Nanobody design against a DUF3052 domain-containing protein from Pseudomonadota

Target sequence: MKSLLDKLGFKPGMTGWVRNRPAAFDETLNLPDTIPDGPADLILSFVTGQDEIAAALDGAMPYYARGGRLWFAYPKKSGSVPSDITRDHGWTALADAGLLAVTQIALDDDWSALRFRYRDEIARLTRKGEAGQSQAA

Starting nanobody (the binder), numbered sequentially like the target: QVQLQESGGGLVQAGGSLRLSCKASGIILSGNQITWYRQAPGKERELVALITSEGYTYTVDSVKGRFTISRDNVQNTVYLEMNNLKPEDTAVYYCNALDSVERKFYWGQGTQVTVSS

A model of the two together, with the target as the first chain:
């Protein structure tokens, strides 16, 4: 059974930063929760409502380097934590910043996490996989 | 050695405009993410705007529509155009470069912006 850090893509030697971690995750997401001295390889921000997302992005975005792992955790619809966020709704602040969701995982019964990448990172990966696979239009 | 130098700050009346510059030596800004932060007295440093290595720009909600970040690759300089300035924009403005190869932040010394009512 893969650990949560494994599911998030955390590897030995990486710097990690978790933000607003619920106590239930203290052992399973045992990453530093203080502001790093430089860019972090993995950033996981917990948000409960759409009104929190822009501020969470503002705090995380300067520390995200291309090729890193930028994750946002949000409450599941089926879980016990009320939220107006869904996989497909609430992420306008990230879309406006050029960040698109690329992967979703479950953290537990109450929380999911979405990974975001810059649009140009996604386009470069598509071009590397051959130009004939273009999604232009 | 990497050096970032901010300039263009000063005193301006509310509603006025300023353009800040961040000129770099020892690092090529077009290949790196460049961020403008600001810090008011007694407050924590906060993000204002950034430009990615690929040229995408982001501006925080409080200055969106009033501030614009841009880059001049020939001059190795990043600009922050600030319009419709308000007293709450008063702060020291800092330029930061994220060198993703060296995995380091480089900081300028800051430039003071003061907006009077």
């Amino acid at each position: 059974m893969k650990s949560l850090l494994d599911k998030l893509g955390f590897k030995p030697g990486m710097t990690g930063w978790v933000r607003n971690r619920p106590a239930a995750f203290d052992e399973t997401l045992n990453l530093p929760d203080t502001i790093p001295d430089g860019p972090a390889d993995l950033i996981l921000s917990f948000v409960t409502g759409q009104d929190e997302i822009a501020a969470a992005l503002d705090g995380a975005m300067p520390y995200y380097a291309r090729g890193g792992r930028l994750w946002f955790a949000y409450p599941k619809k089926s879980g016990s934590v009320p939220s107006d966020i869904t996989r497909d709704h609430g992420w306008t602040a990230l879309a406006d910043a050029g960040l698109l969701a690329v992967t979703q995982i479950a953290l537990d019964d109450d929380w999911s996490a979405l990974r975001f990448r810059y649009r140009d990172e996604i386009a470069r990966l598509t071009r590397k996989g051959e130009a004939g696979q273009s999604q232009a239009a | 050695q990497v050096q970032l130098q901010e300039s263009g700050g000063g005193l301006v009346q509310a509603g006025g405009s300023l353009r800040l510059s961040c000129k770099a030596s020892g690092i090529i800004l077009s290949g790196n993410q460049i961020t403008w932060y600001r810090q008011a007295p007694g407050k924590e440093r906060e993000l204002v705007a950034l430009i990615t290595s690929e040229g995408y720009t982001y501006t925080v909600d409080s200055v969106k529509g009033r501030f614009t970040i841009s880059r001049d690759n020939v001059q190795n300089t990043v600009y922050l155009e600030m319009n419709n300035l308000k007293p709450e924009d008063t702060a020291v403005y800092y330029c930061n470069a994220l060198d993703s190869v060296e995995r380091k932040f480089y900081w300028g010394q800051g430039t003071q912006v003061t907006v009077s009512s």

All structures and changes in binding are computed predictions, unconfirmed by measurement.

Trial 1. S53K replaces a CDR2 serine that grazes target Arg66. The mutation is predicted to make binding weaker. Lys53 finds no lasting partner, and although binder Glu54 gains a salt bridge to Arg66, binder Tyr56 leaves target Asp120. A positive charge beside an arginine is probably unfavorable. The starting design remains the running best.

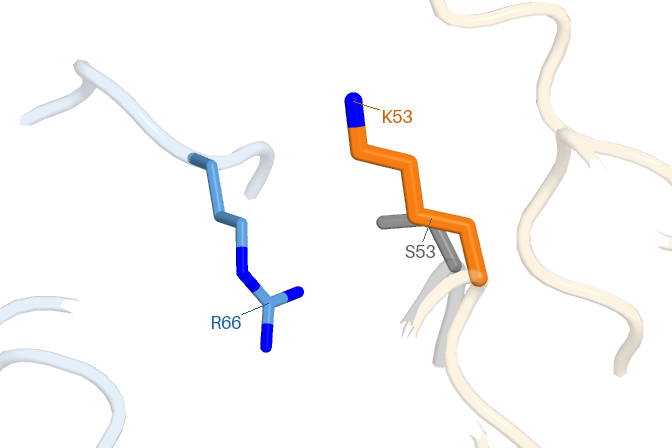
S53K near target Arg66, with the old side chain gray, the new one orange and target residues blue. Each close-up shows one of several predicted models, with close polar atoms joined by dashes; the text counts only contacts that most of the models share.

Trial 2. Y58M/L98E/F105M changes CDR2 and CDR3. Tyr58 lies against target Leu57, Met61 and Ala97 and hydrogen-bonds to target Asp58. Leu98 rests on target Pro39, and Phe105 covers target Gly38, Pro39 and Tyr63. The predicted takeaway is that binding deteriorates sharply. The variant cannot be placed reliably on the target. Removing aromatic rings and adding charge at largely nonpolar contacts may explain this, but the effects cannot be separated.

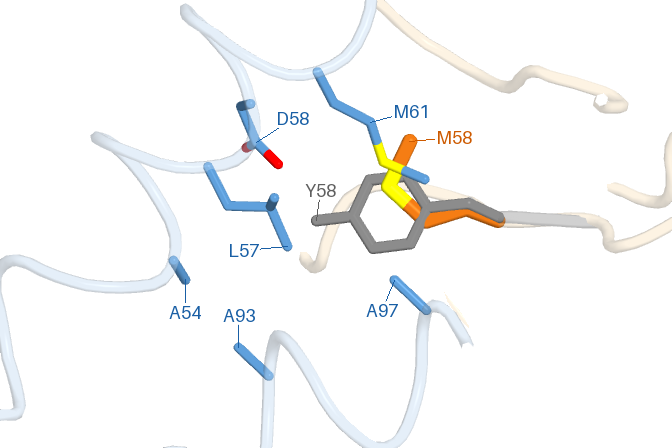
Y58M, overlaid on the earlier pose, with target Leu57, Asp58, Met61 and Ala97.

Trial 3. S100A removes a hydroxyl from a CDR3 residue with no stable target contact. The variant is predicted to bind about as well as the running best. Ala100 also stays clear of the target, so the hydroxyl appears dispensable. The mutation is not kept here.

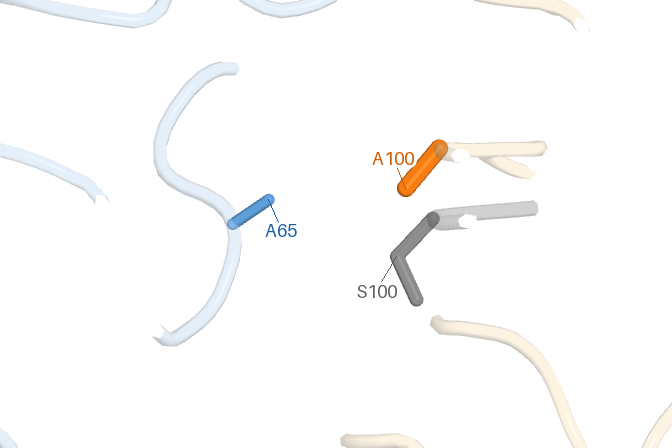
S100A near target Ala65.

Trial 4. E102R reverses the charge of another CDR3 residue that is not in steady contact. Modelled binding is essentially no different. Arg102 gains no partner, which probably explains the tolerance. Elsewhere, binder Tyr56 trades target Asp120 for contact with Ala97 and hydrogen bonds to the backbone of target Asp96 and Ala97. The running best stands.

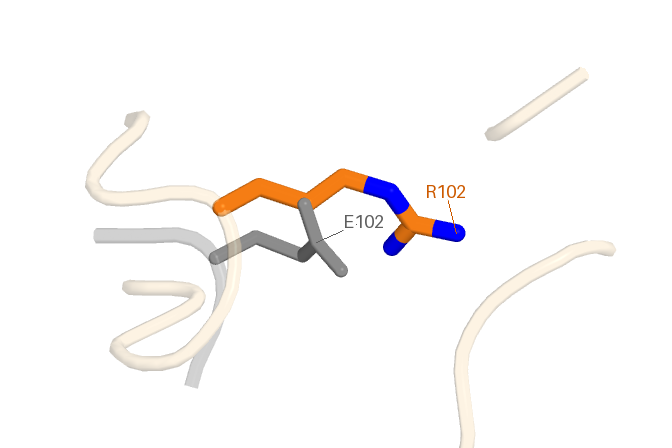
E102R, with no target residue close enough to show.

Trial 5. Y56F/L98R/S100A alters Tyr56, which leans on target Asp120, Leu98, which sits on target Pro39, and the unengaged Ser100. Predicted binding deteriorates greatly. Phe56 loses hold of the target, while Arg98 keeps Pro39 and hydrogen-bonds to the backbone of target Pro62 and Tyr64. Since S100A alone is neutral, the likelier causes are the missing tyrosine hydroxyl, a charge in place of leucine, or both.

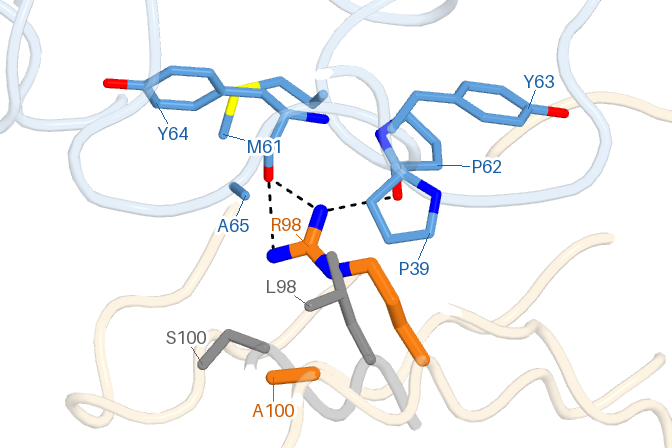
L98R and S100A with target Pro39, Pro62, Tyr64 and Ala65.

Trial 6. L50M swaps a CDR2 leucine that touches target Met61. The variant is expected to be about as good a binder as the running best, and is not kept. Met50 reaches both Met61 and Pro62, while binder Thr52 loses its hydrogen bond to target Arg66. This nonpolar spot seems to accept either hydrophobic side chain.

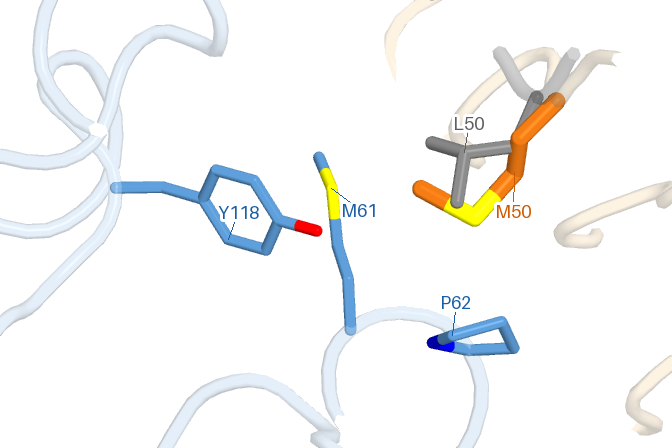
L50M with target Met61, Pro62 and Tyr118.

Trial 7. S100K puts a long, positive side chain in place of the noncontacting CDR3 serine. It makes computed binding weaker. Lys100 does not engage the target. Elsewhere Thr52 loses its bond to Arg66, but other contacts form, including one from binder Gln33 to the target Met61 backbone. The contacts do not clearly explain the decline.

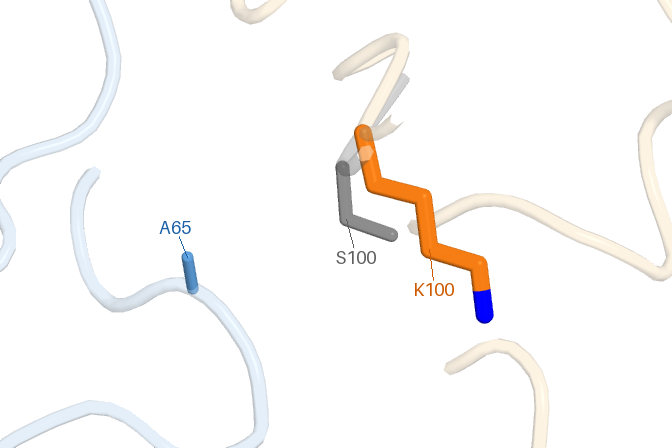
S100K near target Ala65.

Trial 8. Y58K/R103V replaces the tyrosine on the target's Leu57/Met61/Ala97 patch and a CDR3 arginine. Arg103 forms a salt bridge with target Asp41, lies along Pro39 and hydrogen-bonds to its backbone. In the prediction, binding deteriorates steeply. Lys58 pairs with target Asp58 and keeps Leu57, but gives up Met61 and Ala97. Val103 retains only nonpolar contact with Pro39. The new salt bridge apparently cannot offset the combined losses.

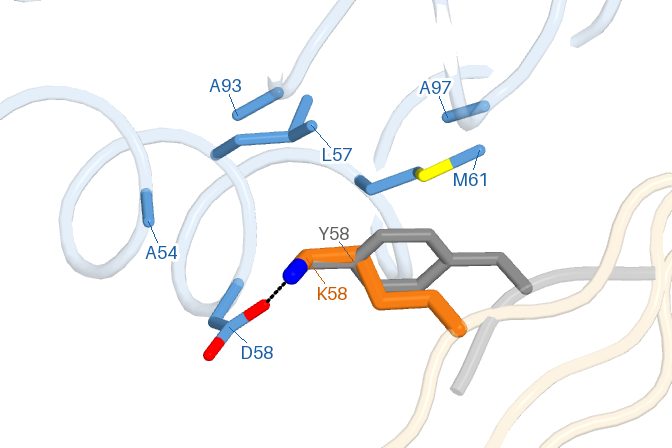
Y58K with target Leu57, Asp58, Met61 and Ala97.

Trial 9. T52A shortens a CDR2 threonine that hydrogen-bonds to target Arg66 and touches target Tyr118. The variant is predicted to be a better binder, and becomes the running best. Ala52 keeps Tyr118 without the hydrogen bond. Binder Gln33 now bonds to the target Met61 backbone, and binder Tyr58 settles against target Asp58. A smaller residue may let the surfaces fit more closely, although these same contacts also appear in the unfavorable trial 7.

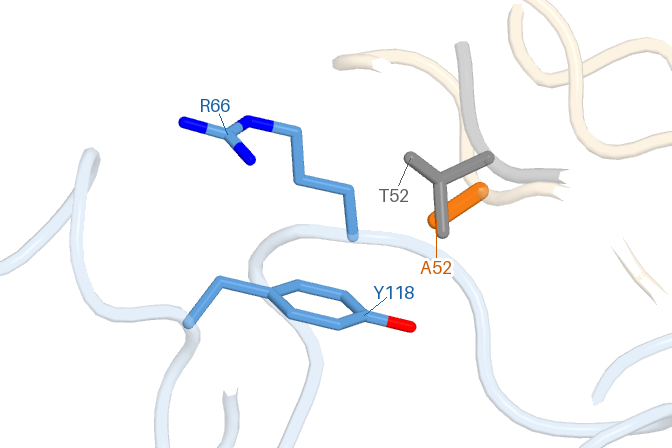
T52A with target Arg66 and Tyr118.

Trial 10. Y58V removes the ring that spans target Leu57, Asp58, Met61 and Ala97, along with its hydrogen bond to Asp58. On its own, this makes predicted binding weaker. Val58 reaches only Met61. Valine is hydrophobic but probably too short to cover the patch, and its side chain cannot hydrogen-bond.

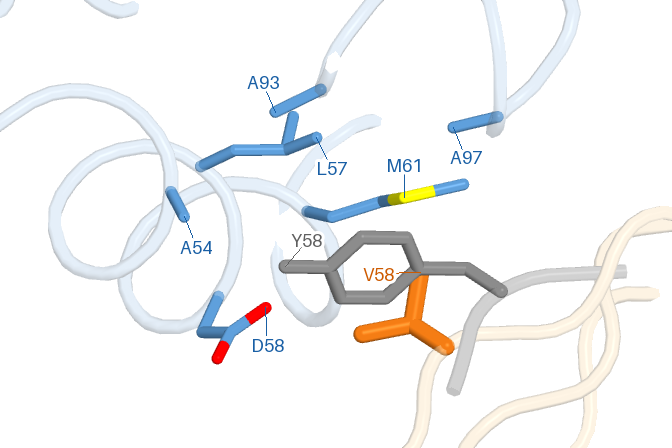
Y58V with target Leu57, Asp58, Met61 and Ala97.

Trial 11. I34T/S53P/E54G changes CDR1 and CDR2. Ile34 has no steady target contact, Ser53 skims target Arg66, and Glu54 lies against Arg66 and the like-charged target Asp120. The computed takeaway is that binding improves, and all three mutations join the running best. Pro53 rests against Arg66, Gly54 only brushes Arg66 and Asp120, and Thr34 stays off the target. Binder Leu50 also gains target Pro62. Relief of charge repulsion and a better-shaped turn are plausible reasons, but no mutation can be credited individually.

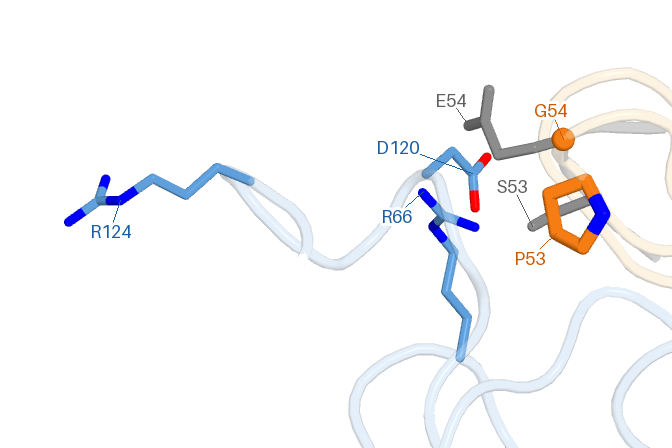
E54G and S53P with target Arg66, Asp120 and Arg124.

Trial 12. L98V shortens the CDR3 leucine, which now contacts target Pro39 and Ala65. The variant is predicted to bind far worse than the running best. Val98 keeps both partners, and binder Asn32 and Gln33 gain hydrogen bonds to the target backbone. However, framework Tyr37 loses target Pro62, and binder Tyr56 loses target Tyr118 and Asp120. These distant losses suggest that leucine's length and shape help seat the whole nanobody.

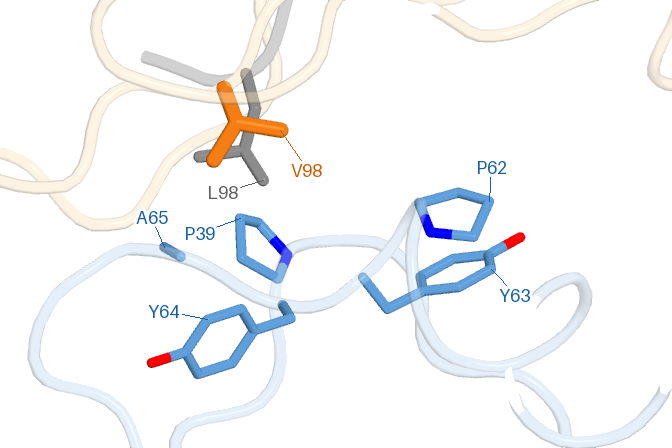
L98V with target Pro39, Pro62, Tyr63 and Ala65.

Trial 13. Y58N puts a small polar residue in place of the tyrosine over target Leu57, Asp58, Met61 and Ala97. It is expected to make binding weaker. Asn58 preserves the hydrogen bond to target Asp58 but none of the packing, and binder Tyr37 and Tyr56 lose target Pro62 and Asp120, respectively. Together with Y58V, this suggests that neither a hydrogen bond nor a small hydrophobic group can stand in for tyrosine.

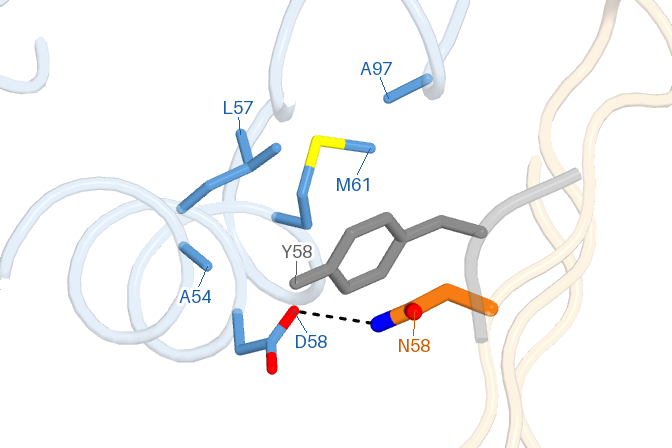
Y58N with target Leu57, Asp58, Met61 and Ala97.

Trial 14. G31E/S100A changes a CDR1 glycine and the CDR3 serine, neither in lasting contact with the target. Modelled binding improves, and the pair is carried into the running best. Glu31 has no steady partner and Ala100 only grazes target Ala65, so the contacts do not explain the gain. S100A was neutral in an earlier background, which hints at a role for Glu31, but G31E is not tested alone.

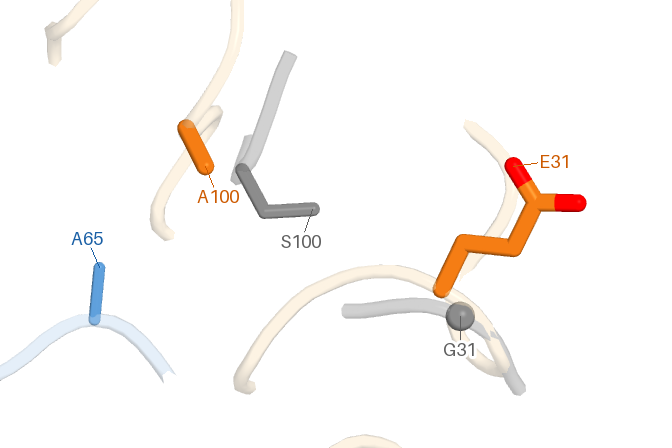
S100A and G31E, with target Ala65.

Trial 15. L50M/R103G replaces the leucine on target Met61 and Pro62 and the arginine paired with target Asp41. The variant is predicted to be a much worse binder than the running best, and no dependable binding position emerges. Because L50M was tolerated earlier, suspicion falls on R103G, which removes the salt bridge and may loosen CDR3.

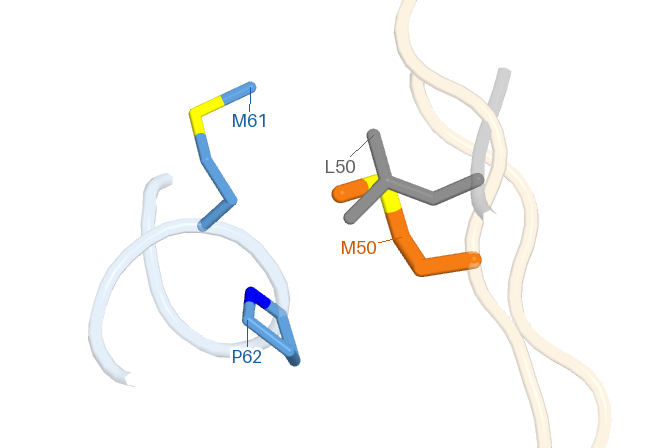
L50M with target Met61 and Pro62.

The best design overall comes from trial 14 and carries G31E/I34T/T52A/S53P/E54G/S100A. It is predicted to bind far better than the starting nanobody, with a confidently modelled interface.

Final sequence: QVQLQESGGGLVQAGGSLRLSCKASGIILSENQTTWYRQAPGKERELVALIAPGGYTYTVDSVKGRFTISRDNVQNTVYLEMNNLKPEDTAVYYCNALDAVERKFYWGQGTQVTVSS

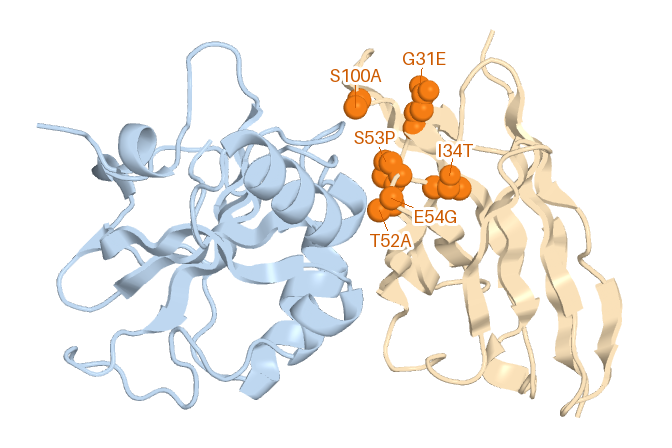
The final complex, with the target pale blue, the binder pale orange and side chains that differ from the start as orange spheres.

The predictions favor a binder that covers the target's helical surface from Leu57 to Tyr63 with aromatic and hydrophobic side chains. Binder Tyr58 supplies both a broad ring and a hydrogen bond to target Asp58. Leucine at binder position 50, where methionine is also tolerated, covers Met61 and Pro62, supported by framework Tyr37, Leu47 and Val60, while Gln33 bonds to the Met61 backbone. Around target Pro39, the favored CDR3 keeps Leu98, Phe105 and a positive Arg103 facing target Asp41, though only Leu98 is tested alone.

Near target Arg66, Tyr118 and Asp120, the predictions favor compact, uncharged binder residues: Ala52, Pro53 and Gly54. Next to them, binder Tyr56 lies along target residues 118 to 120 and hydrogen-bonds to the Asp120 backbone. They disfavor lysine at binder positions 53 and 100, smaller residues at 58 and 98, and combinations that remove Arg103 or put a charge at 98. Added hydrogen bonds and salt bridges do not appear to compensate for lost packing.